# A nanobody against the Kytococcus acetolactate synthase small subunit

The surface this nanobody covered on the small subunit of Kytococcus acetolactate synthase had three parts: a group of strands, a loop joining two of them, and one side of a helix. In the starting design, CDR1 and CDR3 each reached all three, CDR2 met the loop and strands, and framework residues lay against the loop.

Target sequence: MKRHALSVTAENHPGVLTKVCGLFATRDANIQYLAAAPTLQKGVSHMTIVVRANDQFDVEDLITHVEQVPHVVAVEAIDDVDAVATELQTTADRAPRTVGSLTQRAF

Starting nanobody: QVQLVESGGGLVQAGDSLRLSCAASGRTDSVYDMGWFRQAPGKERERVASILLAIGLTDYADSVKGRFTISRDNAKRTLYLQMNTLKPEDTAVYYCAALDHPHGLYWGQGTQVTVSS

In silico complex, binder last:
Amino acid sequence: MKRHALSVTAENHPGVLTKVCGLFATRDANIQYLAAAPTLQKGVSHMTIVVRANDQFDVEDLITHVEQVPHVVAVEAIDDVDAVATELQTTADRAPRTVGSLTQRAF
Amino acid sequence: QVQLVESGGGLVQAGDSLRLSCAASGRTDSVYDMGWFRQAPGKERERVASILLAIGLTDYADSVKGRFTISRDNAKRTLYLQMNTLKPEDTAVYYCAALDHPHGLYWGQGTQVTVSS
């Protein structure tokens, strides 16, 4: 199993995220992390997506299909997947504040 | 954490040029967008220019188009703002900003630019 990270820039429009995520599902790629937020450019958002997939996963084929989704501006593969995943995992982790079950909180 | 440090501000005459720099340090791997904002006395902070880091897509406020150029040196983790044909109306504190996943927006301390007539 290998990890891949994508940087996706898109215009704000209903259904864009749904269509992008669907392309991963049809390729048996499990989303490990997804972060989406506005950019400094009005009406444009950015997504970072980290996936795990088997050796037969063709990330270039996925990029080509994501680029074809209406309102997607650009898609880039991220070279340093481990650095990006570490940053996203750090926010997802919760330090215990009391005895017990902080790890049961949603993420 | 992302740390941003601006430099290059100063006092100049109308028509002059000035280049601002913003050194980014810390955990910058998840930074996806950077920009310059400015705040004149008694006014709200406004976006001047921005750059989407992965693809280099730039955008500018109308008031600075054609005069200001945003750019980046990836190897040095430095953002620049080249300001040409400066006007008294450009007088402000200029702030560097960065956006990352998942922490959101970071600001530098600002650098003063003063343009005299």

Residues are numbered sequentially along each chain, without an antibody numbering scheme. Every structure and every effect on binding here came from computational prediction, and none was measured. Each mutant was built on and compared with the incumbent, the best design up to that point. Mutations always refer to the binder.

## The helix and the strands

S30Y/A54R/L57T altered two marginal positions: Ser30 grazed target Val84 and Glu87, and Ala54 grazed Ser7 and Glu76. Leu57 hydrogen-bonded through its backbone to target Gln41. Introducing the set decreased predicted affinity. Tyr30 rested on Val84, Arg54 formed a salt bridge with Glu76, and Thr57 kept the backbone bond. However, binder Tyr32 and Arg47 lost their hydrogen bonds to the target backbone at Pro38 and Leu40, which may have outweighed the gains.

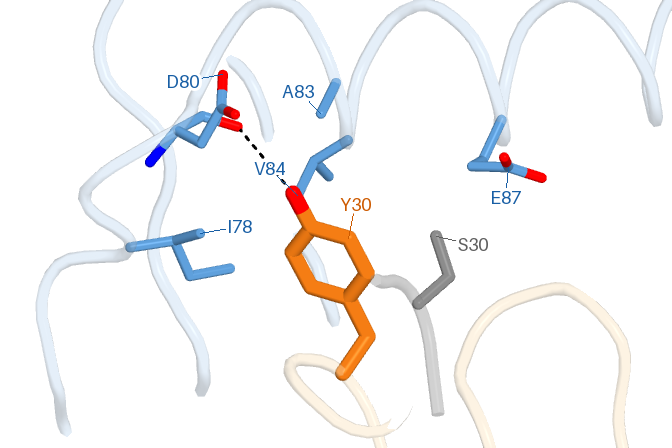
S30Y beside target Ala83, Val84 and Glu87, with the old side chain gray, the new one orange and target residues blue. These views use one predicted model apiece and draw its polar contacts as dashes; the description keeps to bonds found in a majority of the models.

R27Y/I55Q/L57Q replaced Arg27, which was salt-bridged to target Glu87, along with Ile55, which lay on Ala74, and Leu57, backbone-bonded to Gln41. Following these mutations, the target was expected to be bound about as well as by the incumbent, which stayed. Tyr27 found no lasting partner, Gln55 still met Ala74, and Gln57 added a hydrogen bond to Gln41. Either the salt bridge mattered little or the new bond offset its loss.

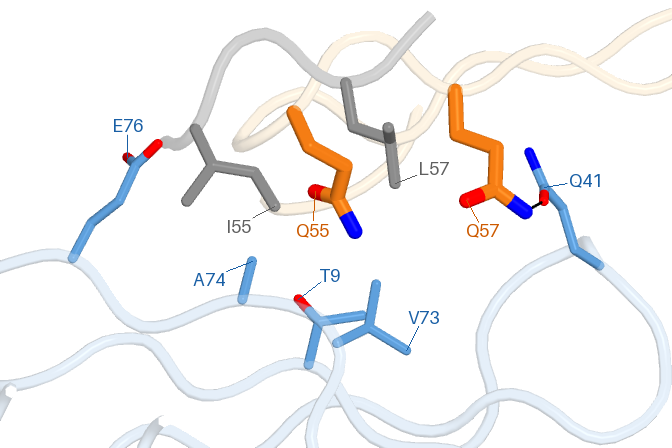
I55Q and L57Q near target Gln41, Val73 and Ala74.

H101Y changed a CDR3 histidine that covered target Ala35, Ala36 and Ala37 and both touched and hydrogen-bonded to His46. It was predicted to be detrimental to binding. Tyr101 kept those contacts and added a hydrogen bond to Thr48, so the contacts did not explain the decline. The smaller ring may simply have fitted the strands better.

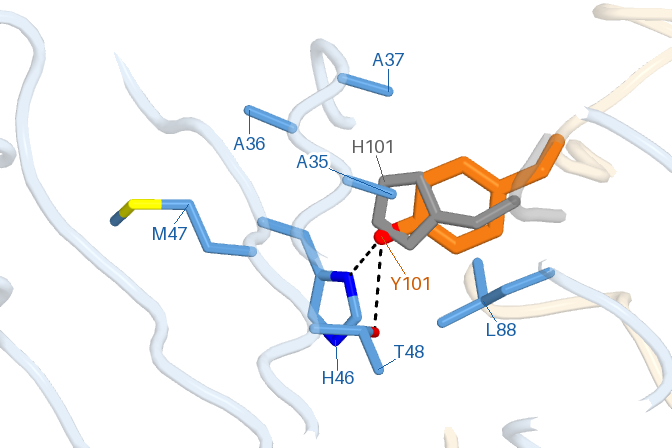
H101Y over target Ala35, Ala36, Ala37, His46 and Thr48.

A54L enlarged the CDR2 alanine that only brushed target Ser7 and Glu76. Computed against the incumbent, the outcome was positive for binding, and the mutation was kept. Leu54 lay against Glu76, and binder Ile55 now reached Thr9. At the helix, binder Ser30 gained a hydrogen bond to target Glu87 while Arg27 lost its salt bridge. Leucine probably helped by covering strand surface that alanine left open, including the nonpolar stem of the glutamate.

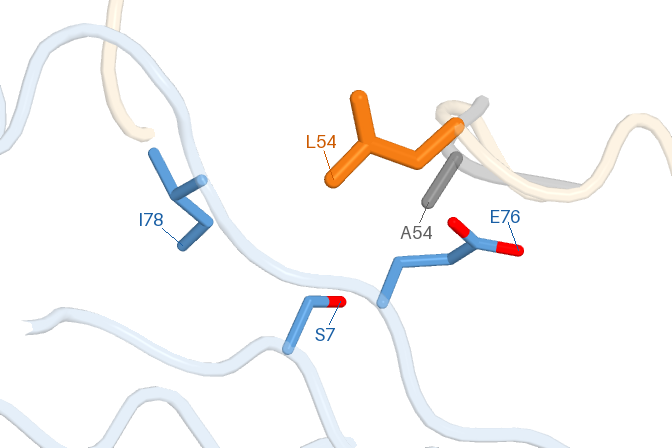
A54L beside target Ser7, Glu76 and Ile78.

## CDR2 between the loop and the strands

G35S/L52I/L57P involved Gly35, at the fringe of target Leu40; Leu52, lying on Thr39 and Gln41; and Leu57, with its backbone bond to Gln41. The mutations compromised predicted affinity. Ser35 stayed marginal, Ile52 added Thr9, and Pro57 met Thr9 and Val73 while keeping the bond. Binder Ser50 traded its contact with Leu40 for a hydrogen bond to Gln41, and Ile55 left Thr9. The more constrained isoleucine and proline may have disturbed the seating of CDR2.

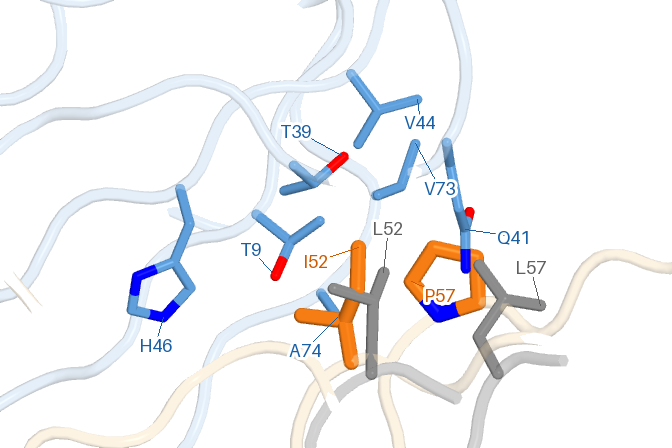
L52I and L57P among target Thr9, Thr39, Gln41 and Val73.

L52F/I55V again replaced Leu52, on target Thr39 and Gln41, and shortened Ile55, which by now touched Thr9, Ala74 and Glu76. Introducing the pair sharply decreased predicted affinity. The model could not place the binder reliably, leaving no new contacts to examine. Crowding of the target loop by the phenyl ring was a plausible cause.

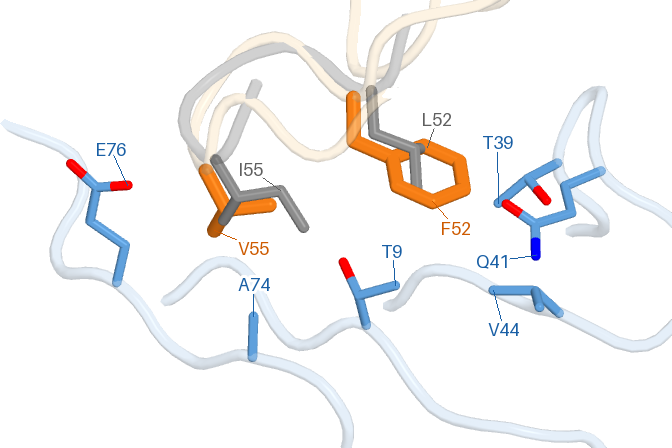
L52F and I55V with target Thr9, Thr39, Gln41, Ala74 and Glu76.

I55V/P102A paired the same trimming of Ile55, over target Thr9, Ala74 and Glu76, with replacement of the CDR3 proline resting on Thr91. The target was expected to be bound better than by the incumbent, and both mutations joined A54L. Val55 touched only Ala74, Ala102 made a backbone hydrogen bond to Thr91, and binder Ser30 lost its bond to Glu87. Removing proline frees a backbone NH, which may have helped, although neither mutation was tested alone. The tolerance of Val55 here pointed to Phe52 as the previous mutant's problem.

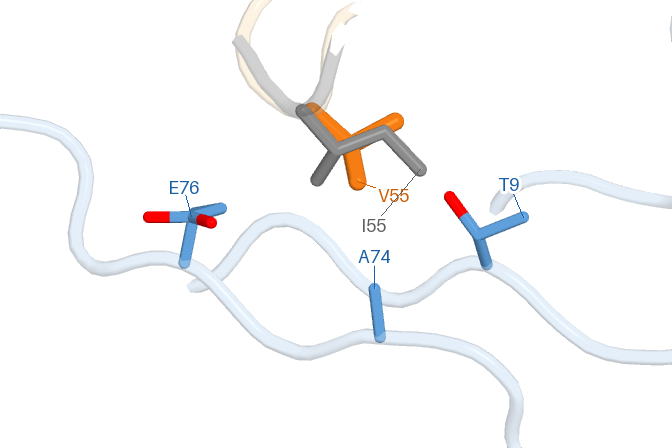
I55V near target Thr9, Ala74 and Glu76.

## Around target Leu40

D33N removed the charge from Asp33, which lay against target Leu40 and hydrogen-bonded to its backbone. Applied to this binder, it was predicted to be strongly detrimental. Asn33 kept both interactions, but the binder shifted. Its Arg27 and Asp29 left target Glu87 and Ala83 and approached Arg94, a like charge for the first and a salt-bridge partner for the second. The local contacts did not explain the loss, so the altered pose may have been responsible.

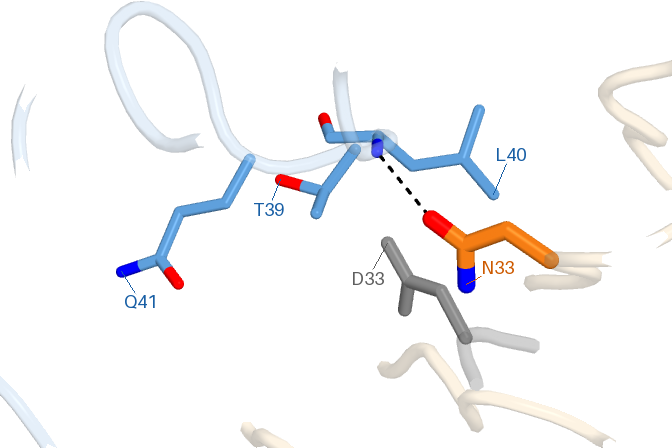
D33N at target Thr39, Leu40 and Gln41.

G35A/S50R enlarged two small residues beside target Leu40: Gly35 hardly reached it, and Ser50 sat against it. The computed outcome was strongly negative for binding, and no dependable pose emerged. Arginine was probably too long for the space around Leu40, though the added methyl at position 35 could have contributed.

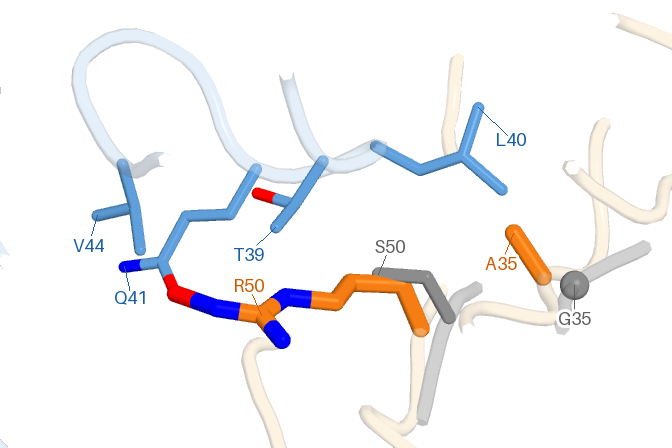
S50R and G35A around target Thr39, Leu40 and Gln41.

S30R/Y32L changed Ser30, which touched target Glu87, and Tyr32, which lay on Thr39 and His46 and hydrogen-bonded to the Pro38 backbone. The mutations severely compromised predicted affinity, and the modelled complex was too uncertain to interpret. Leucine offers neither tyrosine's flat ring nor its hydroxyl, a plausible cost, but its effect could not be separated from that of Arg30.

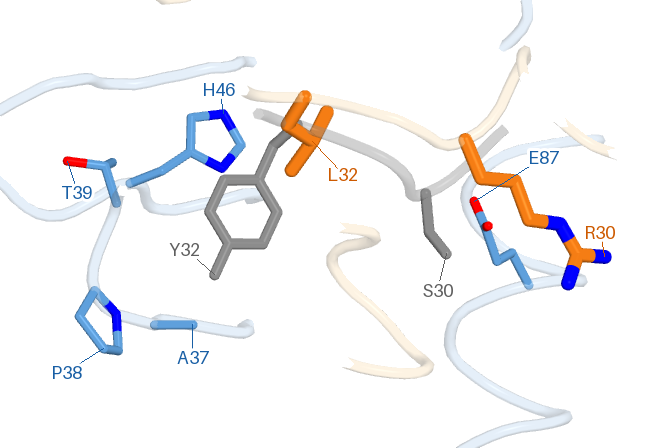
Y32L and S30R near target Pro38, Thr39, His46 and Glu87.

R27F/S30R/L99Y put large side chains in place of Arg27 and Ser30, both against target Glu87, and Leu99, against Thr39 and Leu40. Introducing them greatly decreased predicted affinity, again without a trustworthy pose. Arg30 was shared with the preceding mutant and so came under suspicion despite the acidic partner nearby. Tyr99 might also have crowded the target loop.

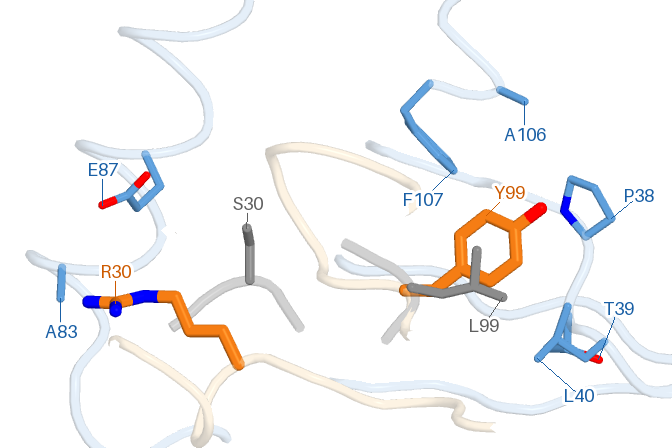
L99Y and S30R near target Thr39, Leu40 and Glu87.

## The CDRs across the helix and loop

L52I/L54I/A102K swapped the isomer at Leu52, on target Thr39 and Gln41, and at Leu54, on Glu76. It also replaced Ala102, backbone-bonded to Thr91. Following these mutations, the target was expected to be bound far worse than by the incumbent. The isoleucines kept their partners, with Ile54 adding Ser7, but Lys102 lost the bond and lay against Glu87 without a salt bridge. Binder Arg27 and Asp29 lost contacts with the helix, and His101 left Ala35, suggesting poorer seating across that side.

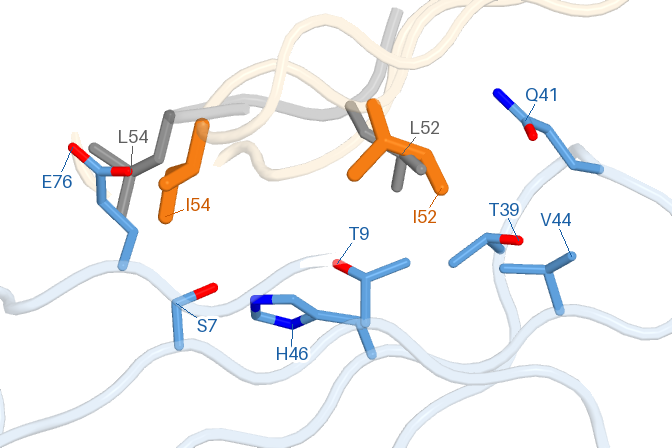
L52I and L54I with target Ser7, Thr39, Gln41 and Glu76.

G104W placed a large ring at a CDR3 glycine that had no consistent contact with the target. It was predicted to be roughly neutral for binding and was not kept at this stage. Trp104 hydrogen-bonded to target Thr91, and the pose moved. Binder Asp33 and Ser50 gained hydrogen bonds to Gln41, and Ser50 also to the Leu40 backbone, while Arg27 and Asp29 withdrew from the helix. Gains and losses appeared to cancel.

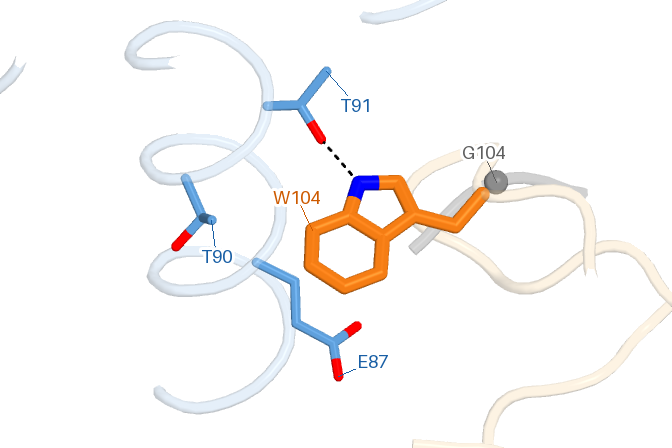
G104W near target Glu87, Thr90 and Thr91, with the old binder superposed on the new pose.

S30N/S50D/L99N altered Ser30, on target Glu87; Ser50, on Leu40; and Leu99, on Thr39 and Leu40. The computed outcome was essentially flat for binding, so the incumbent stayed. Asn30 met Val84 and Leu88 and hydrogen-bonded to the Val84 backbone. Asp50 remained on Leu40 and bonded to Gln41, while Asn99 only skimmed the loop. The new polar contacts may have compensated for the lost leucine packing.

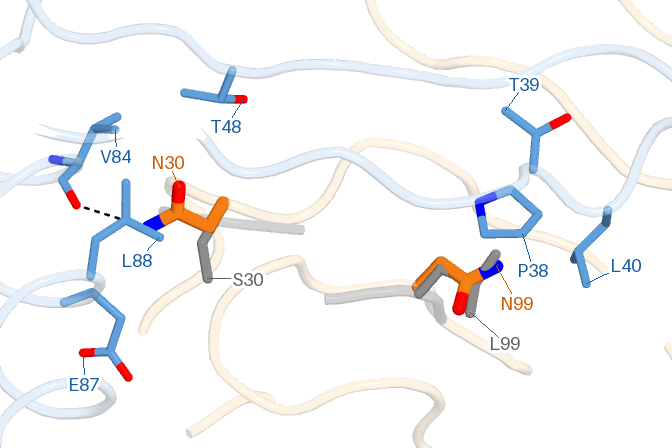
S30N and L99N with target Thr39, Leu40, Val84 and Leu88.

S30I/L52I/D59R changed Ser30, against target Glu87; Leu52, against Thr39 and Gln41; and Asp59, also against Gln41. The mutations heavily compromised predicted affinity. Ile30 held no stable contact, Ile52 exchanged Gln41 for His46, and Arg59 hydrogen-bonded to Gln41. Binder His101 lost its packing on Ala37 and His46, a possible source of the decline. Every mutant carrying Ile52 had scored lower, though always with other mutations present.

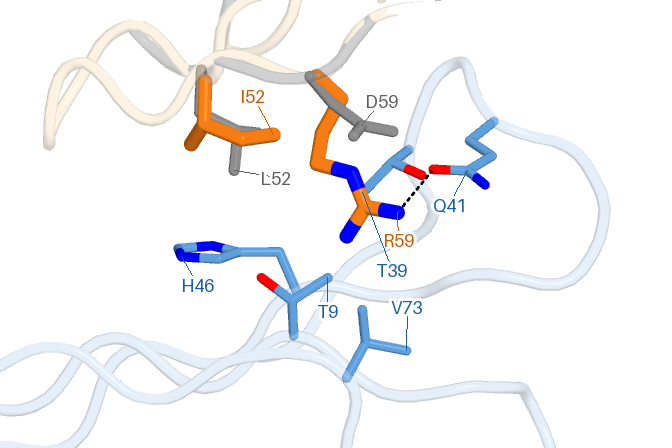
L52I and D59R near target Thr39, Gln41 and His46, with the old binder superposed on the new pose.

R27N/A102T changed two residues facing the target helix: Arg27, resting on Glu87, and Ala102, backbone-bonded to Thr91. Introducing them decreased predicted affinity. Asn27 hydrogen-bonded to Glu87, and Thr102 bonded to Thr91 through its side chain instead. The contacts gave no clear reason, although both replacements of Ala102 had now lost the backbone bond.

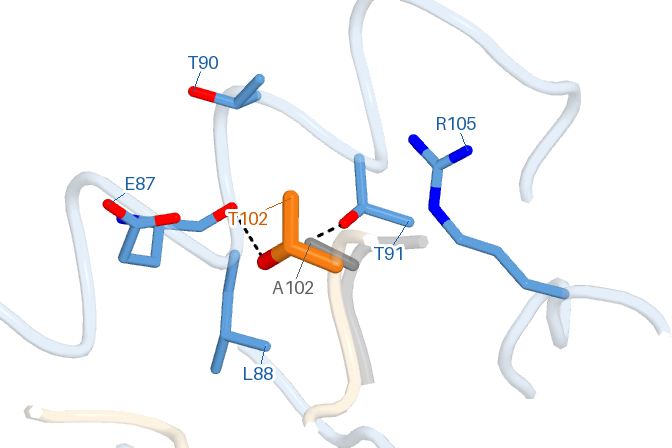
A102T beside target Glu87, Leu88 and Thr91.

D33N/T58A/G104W changed Asp33, which touched target Leu40 and bonded to its backbone; Thr58, at the edge of Gln41; and the uninvolved Gly104. The target was expected to be bound better than by the incumbent, and all three were kept. In a shifted pose, Asn33 retained its hold on Leu40 and bonded to Gln41, Ala58 stayed peripheral, and Trp104 lay against target Arg105. Binder Ser50 gained hydrogen bonds to Gln41 and the Leu40 backbone, and the Ile51 backbone bonded to Gln41, while Arg27 and Asp29 left the helix. Alone, D33N had been strongly unfavorable and G104W neutral, so the gain apparently depended on the combination or on T58A, which was never isolated.

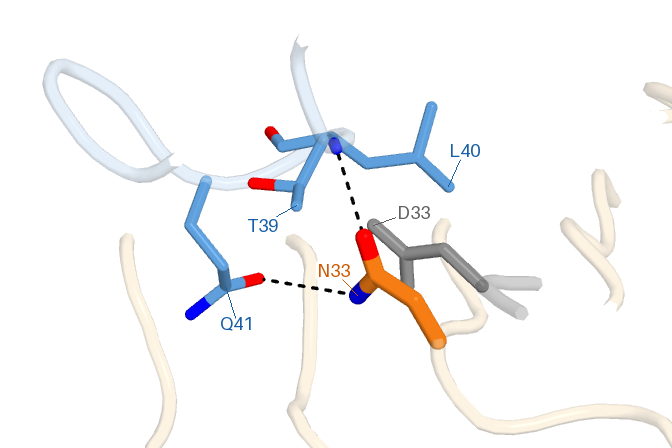
D33N beside target Thr39, Leu40 and Gln41.

## The interface as a whole

The best design carried D33N/A54L/I55V/T58A/P102A/G104W. It had a confidently modelled interface and was predicted to bind far better than the starting nanobody.

Final nanobody: QVQLVESGGGLVQAGDSLRLSCAASGRTDSVYNMGWFRQAPGKERERVASILLLVGLADYADSVKGRFTISRDNAKRTLYLQMNTLKPEDTAVYYCAALDHAHWLYWGQGTQVTVSS

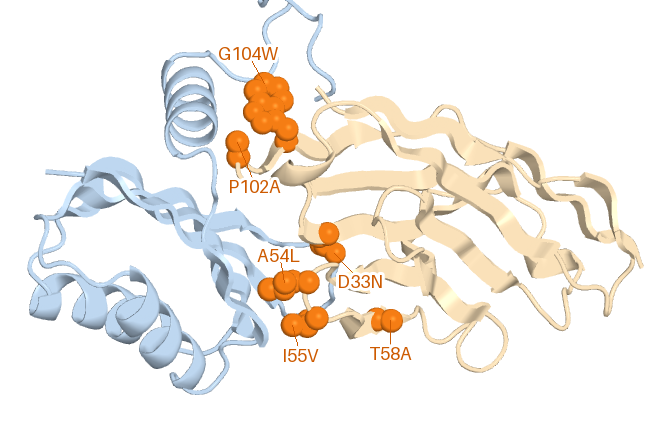
The final complex, with the target pale blue, the binder pale orange and side chains that differ from the start as orange spheres.

The predictions favored a close hold on the target loop from Thr39 to Lys42. Target Leu40 was enclosed by binder Asn33, Phe37 and Ser50. Compact polar side chains at 33 and 50 bonded to its backbone and to Gln41, supported by backbone bonds from binder Ile51 and Leu57 to Gln41. Asn33 was favored only alongside Ala58 and Trp104.

On the strands, the predictions favored moderate aliphatic side chains: binder Leu52 on target Thr9, Leu54 on Glu76 and Val55 on Ala74. Leu54 was the only mutation shown to help on its own. Target Ala35 to Ala37 and His46 were covered by a histidine, initially binder His101 and finally His103, with Tyr32 alongside. Toward the helix and tail, small Ala102 met target Glu87 and aromatic Trp104 met Arg105, and no salt bridge to the helix remained.

The predictions disfavored tyrosine at binder position 101. With less certainty, since these mutations came in groups, they also argued against replacing Tyr32 or Leu52, placing arginine at 50, using large or hydrophobic residues at 30, and enlarging Ala102.